# Design review: a nanobody against a DUF3227 domain

The target is a DUF3227 domain-containing protein from the TACK group of archaea, and the sequence used may be one domain of it.

Target sequence: MLGVNVGDLLRKASEALGPSIHDVLKFHLRKNLGEDPFLVVEKNPRRFLDALMLTAGSENAVVYLKLLCIQLNKMGININETEFINAFKERKPDKLKKALGLT

Starting nanobody (VHH): DVQLVESGGGLVQAGGSLRLSCAASGFTGSTFLMYWGRQAPGKGREWVSDIFVSSGNKYYASSVKGRFTISRDNAKNTLYLQMNNLKPEDTALYYCVKVYVDEDMTLRDVWGQGTQVTVSS

Here is the predicted structure of the unmutated complex.
Amino acid sequence: MLGVNVGDLLRKASEALGPSIHDVLKFHLRKNLGEDPFLVVEKNPRRFLDALMLTAGSENAVVYLKLLCIQLNKMGININETEFINAFKERKPDKLKKALGLT
Amino acid sequence: DVQLVESGGGLVQAGGSLRLSCAASGFTGSTFLMYWGRQAPGKGREWVSDIFVSSGNKYYASSVKGRFTISRDNAKNTLYLQMNNLKPEDTALYYCVKVYVDEDMTLRDVWGQGTQVTVSS
Repeated sequence: MLGVNVGDLLRKASEALGPSIHDVLKFHLRKNLGEDPFLVVEKNPRRFLDALMLTAGSENAVVYLKLLCIQLNKMGININETEFINAFKERKPDKLKKALGLT
Repeated sequence: DVQLVESGGGLVQAGGSLRLSCAASGFTGSTFLMYWGRQAPGKGREWVSDIFVSSGNKYYASSVKGRFTISRDNAKNTLYLQMNNLKPEDTALYYCVKVYVDEDMTLRDVWGQGTQVTVSS
């Protein structure tokens, strides 16, 4: 229903924030990372977080992740905000998949 | 509650300059980013330049880099776009957008009505 992998879920949550924030951030993150940021996050959440902090700053990076968490909960994916945000500190997606209920 | 009013547009000859202003009022909460977009007749909207408030980072579309400069005056709550060496292809309605988070942790965007820039050859 809501996408079967990490990247699809996060893309949908980001799209729900609105085109101003989603399109602008996606463009800059893609330029920094050299590929679609939502494909990067599937493999290396820390790389996604680092690019986000470089682009928007550390405070706005955390705000964005909190906003994603809110959208995911509205989509029916019951996630713990602290667990979700901390999962982005990992270079492997295992904790993020667990936080999203995919494992 | 938040309103954006653009000014500074007009008719200018190619090679000329204009400075656009975007005055924000009624703001509550924290600003995430502000940007300038433009829409030429019969075309879709094009992102021109943005500034992320927390990092201070500024970004430009390749078509305007080196000619346009975005800046922000926090004390006056005003965003600026200095446009130099204007070309006929810069002709468009220029609008500003403010993306902010309100007191309820809700992301909002507000759009100005735009200011017309017309560059004659």

The site is almost entirely helical. Target L17, I21, V24, L25, V63 and L67 supply hydrophobic surface, while S20, H28, N60 and the backbone around T55 offer hydrogen-bond partners. Numbering runs sequentially along each chain and follows no antibody scheme.

Nothing here has been assayed; all structures and effects on binding are model predictions. Each step alters the best design so far, the incumbent, and is compared with it.

## CDR3 and the hydrophobic surface

Step 1 is V101I, in CDR3, and our model suggests that it hinders recognition of the target. The valine only grazes target V63 and L67, whereas the isoleucine rests against V63. An extra methyl group would seem to suit this nonpolar surface, and the contacts do not explain the loss. The starting design remains the incumbent.

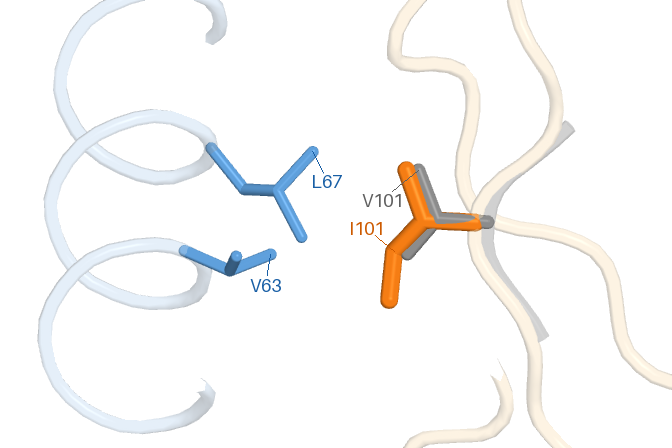
V101I beside target V63 and L67, with the old side chain in gray, the new one in orange and target residues in blue. The close-ups each come from a single predicted structure, whose polar contacts are dashed; the discussion ignores those that don't recur across predictions.

## CDR2, CDR1 and the middle of the site

In step 2, the binder with F52L should bind far less avidly than the incumbent. F52, in CDR2, lies against target V24, L25 and H28 on one helix and T55 and A56 on another. With leucine, the model finds no reliable placement for the binder. Leucine is still hydrophobic, so it may lack the reach to span this surface.

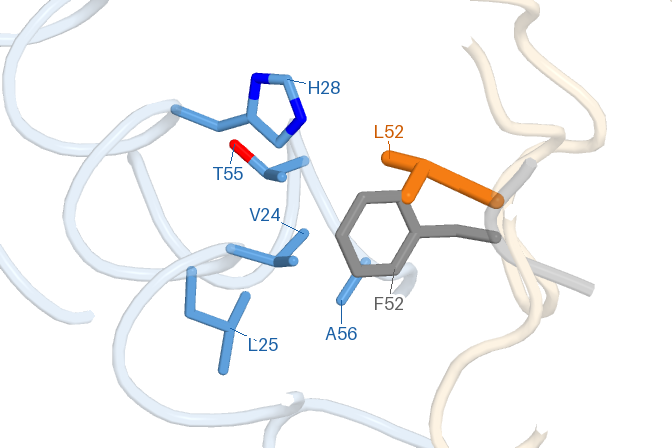
F52L laid onto the incumbent's pose, with target V24, L25, H28, T55 and A56.

Under T31S/Y35R, step 3, predicted binding is essentially unaffected. Both positions are in CDR1, and residue 31 brushes target N60 as either threonine or serine. Y35 hydrogen-bonds to target S20 and lies against S20 and V24, while arginine only skims V24. Elsewhere, binder M105 gains target I70, and binder F32, D50 and Y59 each lose some packing. It is unclear why the losses cost so little, and neither change is carried forward.

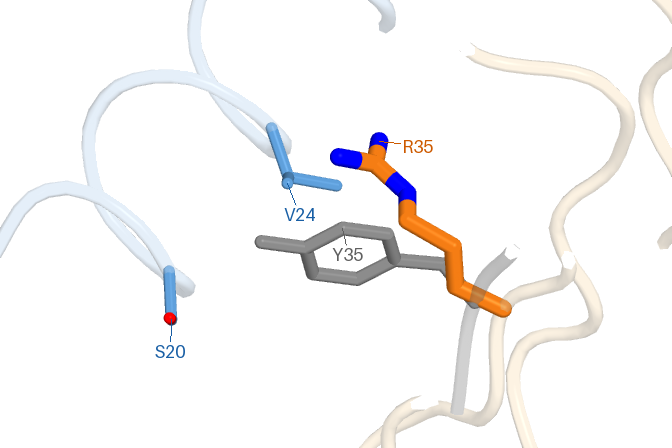
Y35R with target S20 and V24.

The S54I/S55W variant of step 4 is one to drop, as it is predicted to bind far worse. In the incumbent's CDR2, S54 touches target N60, and S55 hydrogen-bonds to the backbone of target T55 while resting on A56. The variant has no trustworthy pose. Bulky side chains may crowd a turn that runs this close to the target, although neither change can be blamed alone.

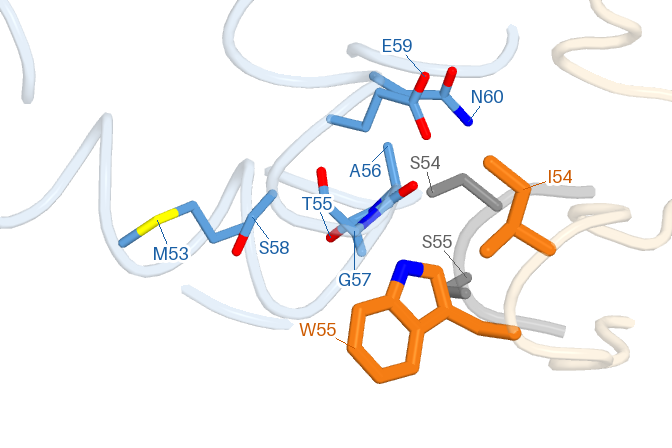
S54I/S55W with target M53 and the stretch from T55 to N60.

In step 5, the binder bearing S54D/S55D is expected to underperform the incumbent by a wide margin. D54 hydrogen-bonds to the backbone of target S58, E59 and N60, but brings its negative charge close to that of E59. D55 touches target G57 and lacks the serine's bond to the T55 backbone. Repulsion and the cost of stripping water from carboxylates may outweigh the new bonds, including one from binder Y59 to the target T55 backbone. Both serines stay.

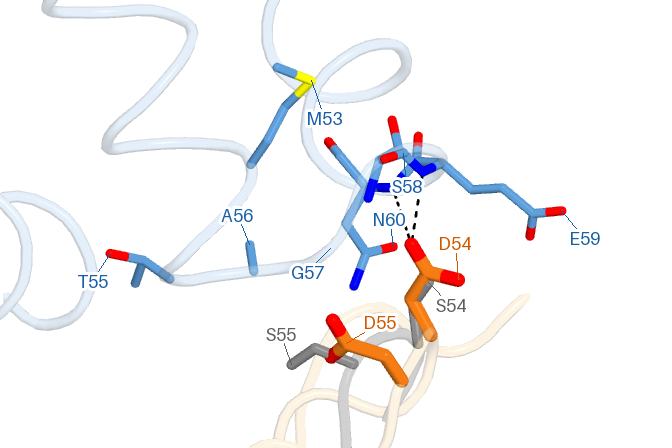
S54D/S55D with target T55, A56, G57, S58, E59 and N60.

Step 6 is F52V, and the predicted outcome is a large loss of affinity. No dependable pose emerges once the ring spanning target V24, L25, H28, T55 and A56 is gone. Valine is shorter still than leucine, which fits the idea that this position needs reach.

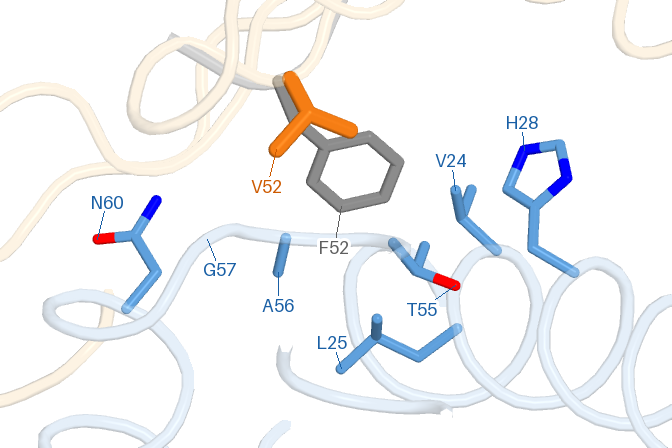
F52V laid onto the incumbent's pose, among target V24, L25, H28, T55 and A56.

For step 7, F52N, our model suggests severely hindered recognition. Again the binder cannot be placed with confidence, so there are no new contacts to read. Asparagine is both short and polar, probably a poor match for the largely nonpolar patch that F52 covers.

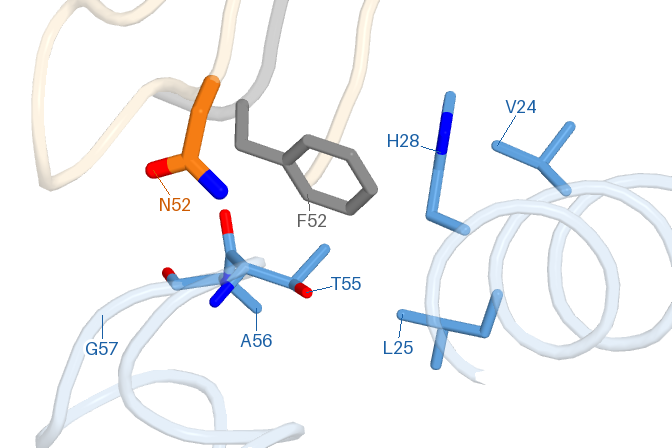
F52N superimposed on the incumbent's pose, with target V24, L25, H28, T55, A56 and G57.

## Around target N60 and H28

In step 8, the binder with F32L should bind more avidly than the incumbent. F32, in CDR1, contacts target I21, L25, A56, N60 and Y64. Leucine keeps the backbone hydrogen bond to target N60 and settles against N60 and V63. It touches less of the target, so the advantage may be an easier fit for a smaller nonpolar side chain. The F32L design becomes the incumbent.

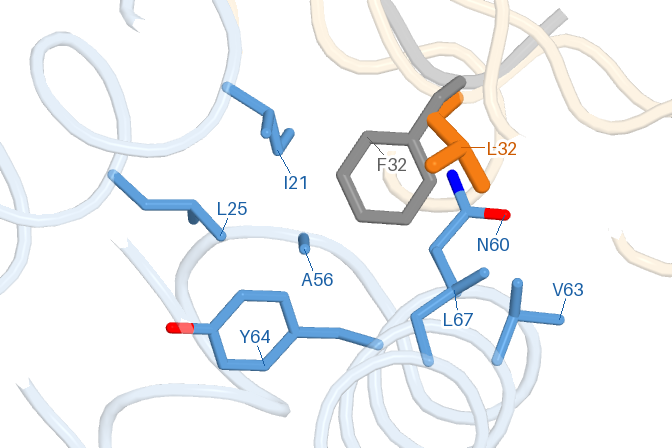
F32L with target I21, L25, A56, N60, V63 and Y64.

Under D50T, step 9, modelled binding is far worse. Aspartate and threonine at this CDR2 position both touch target H28 and hydrogen-bond to it. Binder F52 loses target V24, and binder V99 gains target S20, but these shifts hardly account for so large an effect. A carboxylate may be a much better partner for the histidine than a neutral hydroxyl. D50 stays.

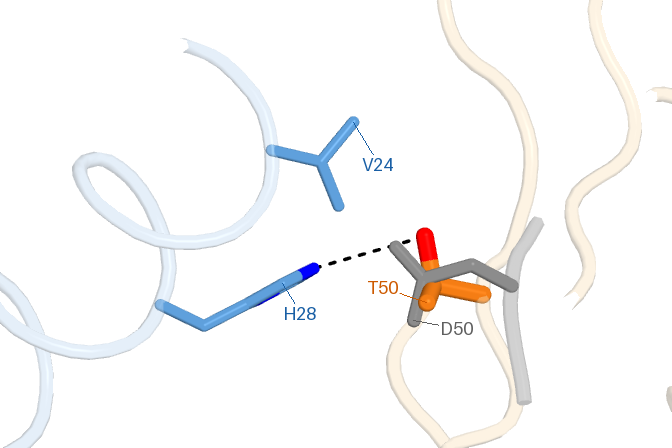
D50T with target V24 and H28.

The L32H variant of step 10 is set aside, with far weaker computed binding. Histidine meets target N60 and V63 as leucine does, and hydrogen-bonds to N60. In CDR2, however, F52 loses target V24, S54 loses target N60, and S55 loses its bond to the target T55 backbone, which binder Y59 now engages. A polar ring at 32 may unsettle the neighboring loop.

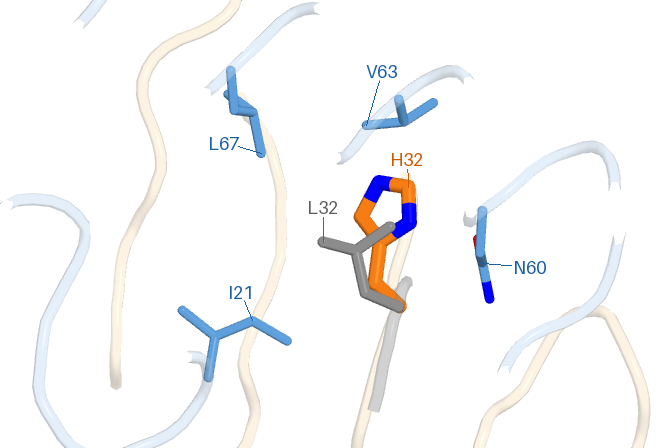
L32H with target I21, N60, V63 and L67.

In step 11, the binder bearing F52Y is predicted to fall far short of the incumbent. Tyrosine retains target L25, H28, T55 and A56 but loses V24. Its added hydroxyl finds no hydrogen-bond partner on the target, so it may be costly to bury or may displace the ring. The change is rejected.

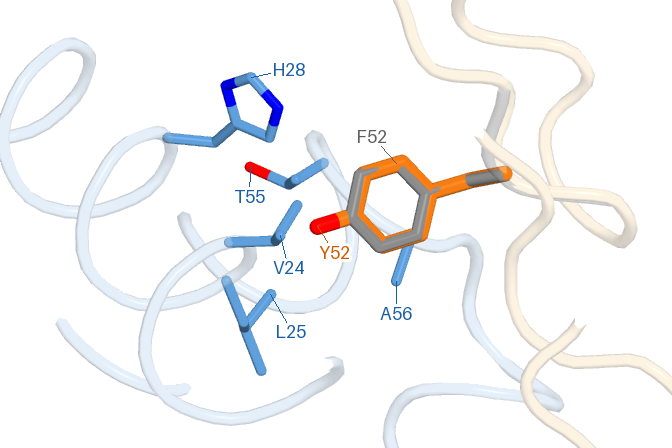
F52Y with target V24, L25, H28, T55 and A56.

## The target surface from T55 to I70

Step 12 is S30R, and the predicted outcome is a gain of affinity. S30, in CDR1, has no lasting contact with the target. Arginine is long enough to form a salt bridge with target E59 and a hydrogen bond with N60, and this pairing plausibly drives the gain. The backbone bond to target N60 also passes from binder L32 to T31. The incumbent now carries S30R/F32L.

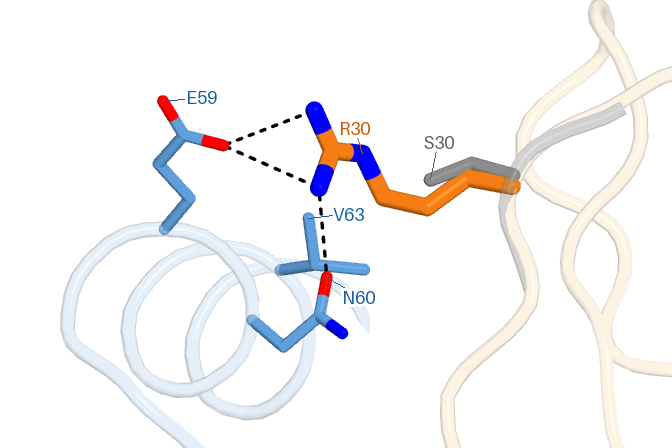
S30R with target E59, N60 and V63.

Step 13 is S55G, which our model suggests hinders recognition. The serine's hydrogen bond to the target T55 backbone disappears, and glycine makes only glancing contact with target A56 and G57. Binder T31 also loses its backbone bond to target N60. The serine probably helps anchor a CDR2 turn that glycine would loosen, and it is retained.

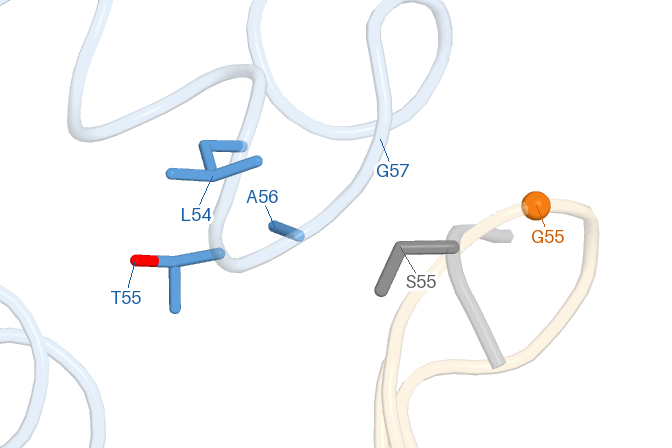
S55G with target L54, T55, A56 and G57.

In step 14, the binder with R30S/M105L should bind less avidly than the incumbent. Reverting residue 30 removes the salt bridge to target E59, and the backbone bond to target N60 returns to binder L32. In CDR3, M105 lies along target K66, L67 and I70, whereas leucine reaches only I70. Step 12 suggests that losing the arginine could be explanation enough, so the leucine's own effect is unresolved. Neither change is kept.

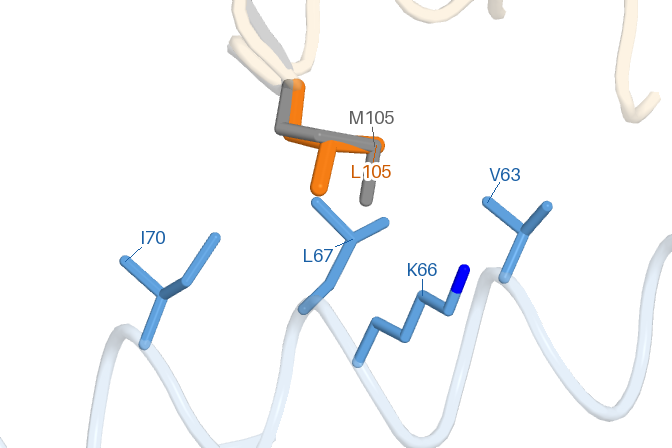
M105L with target V63, K66, L67 and I70.

## CDR2 along the target's H28 helix

Under F52M/Y59I, step 15, predicted binding is better. Methionine keeps target L25, H28 and T55 while giving up V24 and A56. Binder Y59 touches only target H28 in the incumbent, but isoleucine meets F27, H28 and K31. Binder V101 also gains target V63, although W47 and M105 lose some packing and the binder's framework K65 comes near the like-charged target K31.

A long, flexible methionine may replace the ring adequately while isoleucine covers more of the helix, but no variant separates their effects. Both join the incumbent.

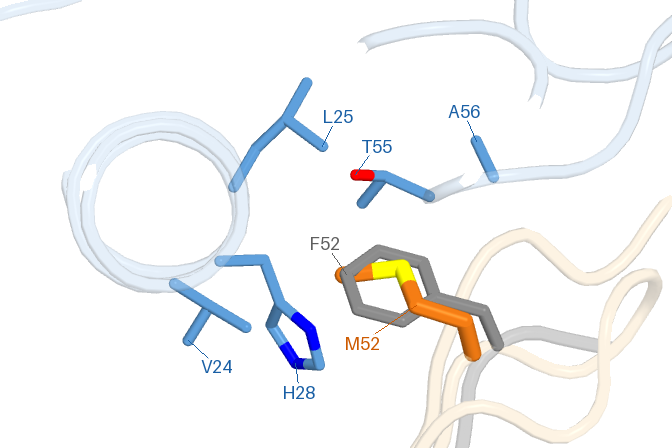
F52M with target V24, L25, H28, T55 and A56.

The M52W variant of step 16 is dropped, since it is expected to bind worse. Tryptophan keeps the methionine's partners, recovers target V24 and A56, and hydrogen-bonds to target H28. Those contacts alone would suggest an improvement. The large, rigid indole may fit only with some strain.

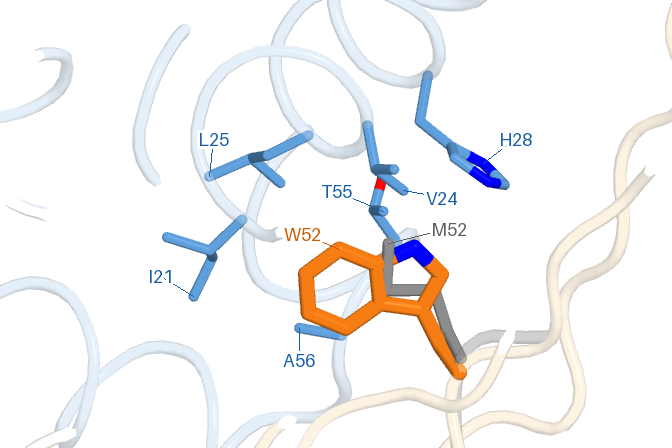
M52W with target I21, V24, L25, H28, T55 and A56.

In step 17, the binder bearing M52Y/V97Q greatly underperforms the incumbent in the model. Tyrosine adds target V24 and A56 and bonds to the L25 backbone, but binder D50 loses its packing against target H28 and binder I59 loses target K31. Residue 97, in CDR3, hardly reaches target S20 in either form. The result agrees with tyrosine's poor showing in step 11, though the glutamine may contribute.

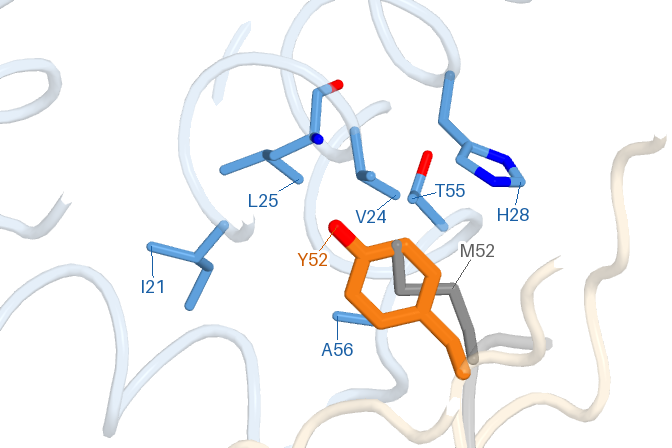
M52Y with target I21, V24, L25, H28, T55 and A56.

## The patch at target I21 and the CDR2 turn

Step 18 is L107W, and the predicted outcome is a large loss of affinity. L107, in CDR3, nestles against target L17, I21 and L67. Tryptophan touches the same residues and adds a hydrogen bond to the L17 backbone, while binder L33 loses target I21. Leucine appears to fill this aliphatic patch already, and extra bulk may push neighboring contacts apart. L107 stays.

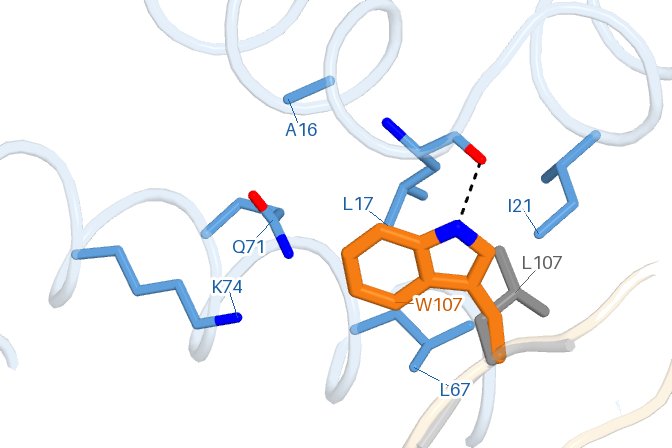
L107W with target A16, L17, I21, L67, Q71 and K74.

For step 19, S54Y/V99N, our model suggests greatly hindered recognition. Both original residues touch the target only lightly. Y54 presses against target L54, A56 and G57, while N99, in CDR3, sets a polar amide against target I21. Despite some new packing elsewhere, binder L33 loses target I21, M52 loses target L25, and N57 loses its bond to the target L54 backbone. Crowding at the turn, a polarity mismatch or both could be responsible, and the incumbent stands.

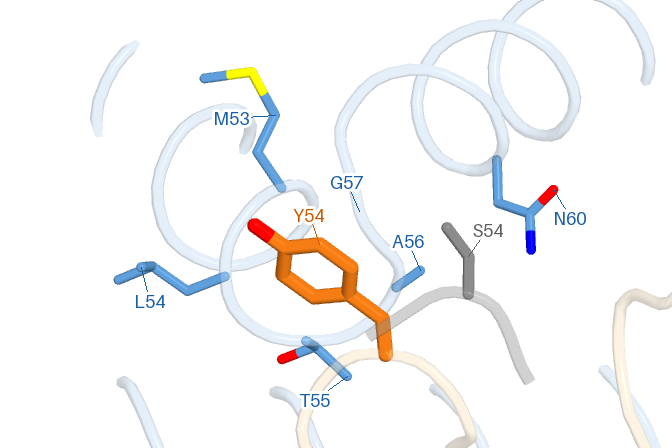
S54Y with target M53, L54, T55, A56, G57 and N60.

## The whole interface

The best design in the series is that of step 15, which carries S30R/F32L/F52M/Y59I. It is predicted to bind far better than the start, and its interface is modelled with confidence.

Final sequence: DVQLVESGGGLVQAGGSLRLSCAASGFTGRTLLMYWGRQAPGKGREWVSDIMVSSGNKIYASSVKGRFTISRDNAKNTLYLQMNNLKPEDTALYYCVKVYVDEDMTLRDVWGQGTQVTVSS

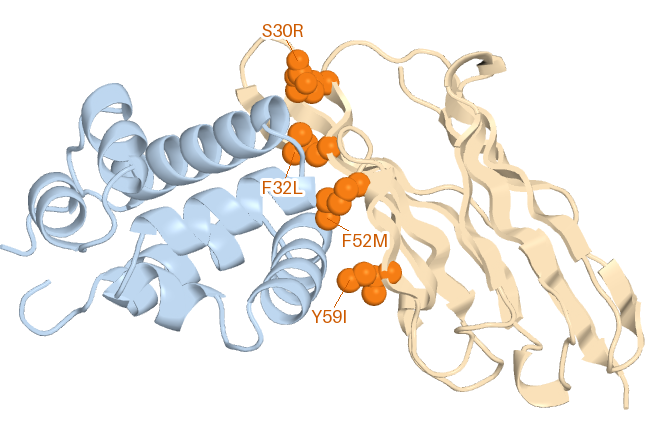
The final complex, with the target in pale blue, the binder in pale orange and side chains that differ from the start as orange spheres.

In CDR1, the predictions favor arginine at 30 to pair with target E59, and leucine over phenylalanine or histidine at 32, against target N60 and V63. In CDR2, they favor aspartate at 50 for target H28 and a nonpolar side chain with reach at 52, either phenylalanine or methionine, the latter tested only alongside isoleucine at 59. The turn does best with serines at 54 and 55, where binder S55 and N57 bond to the target backbone. In CDR3, V101, M105 and L107 cover the hydrophobic surface around target L67. Binder Y35 and D109 bond to target S20, though Y35 looks replaceable and D109 is untested.

The predictions argue against short side chains, tyrosine or tryptophan at 52, bulky or acidic pairs at 54 and 55, glycine at 55, and the larger residues tried at 101 and 107. Added contacts are a poor guide on this target, since several variants gain hydrogen bonds yet lose predicted affinity.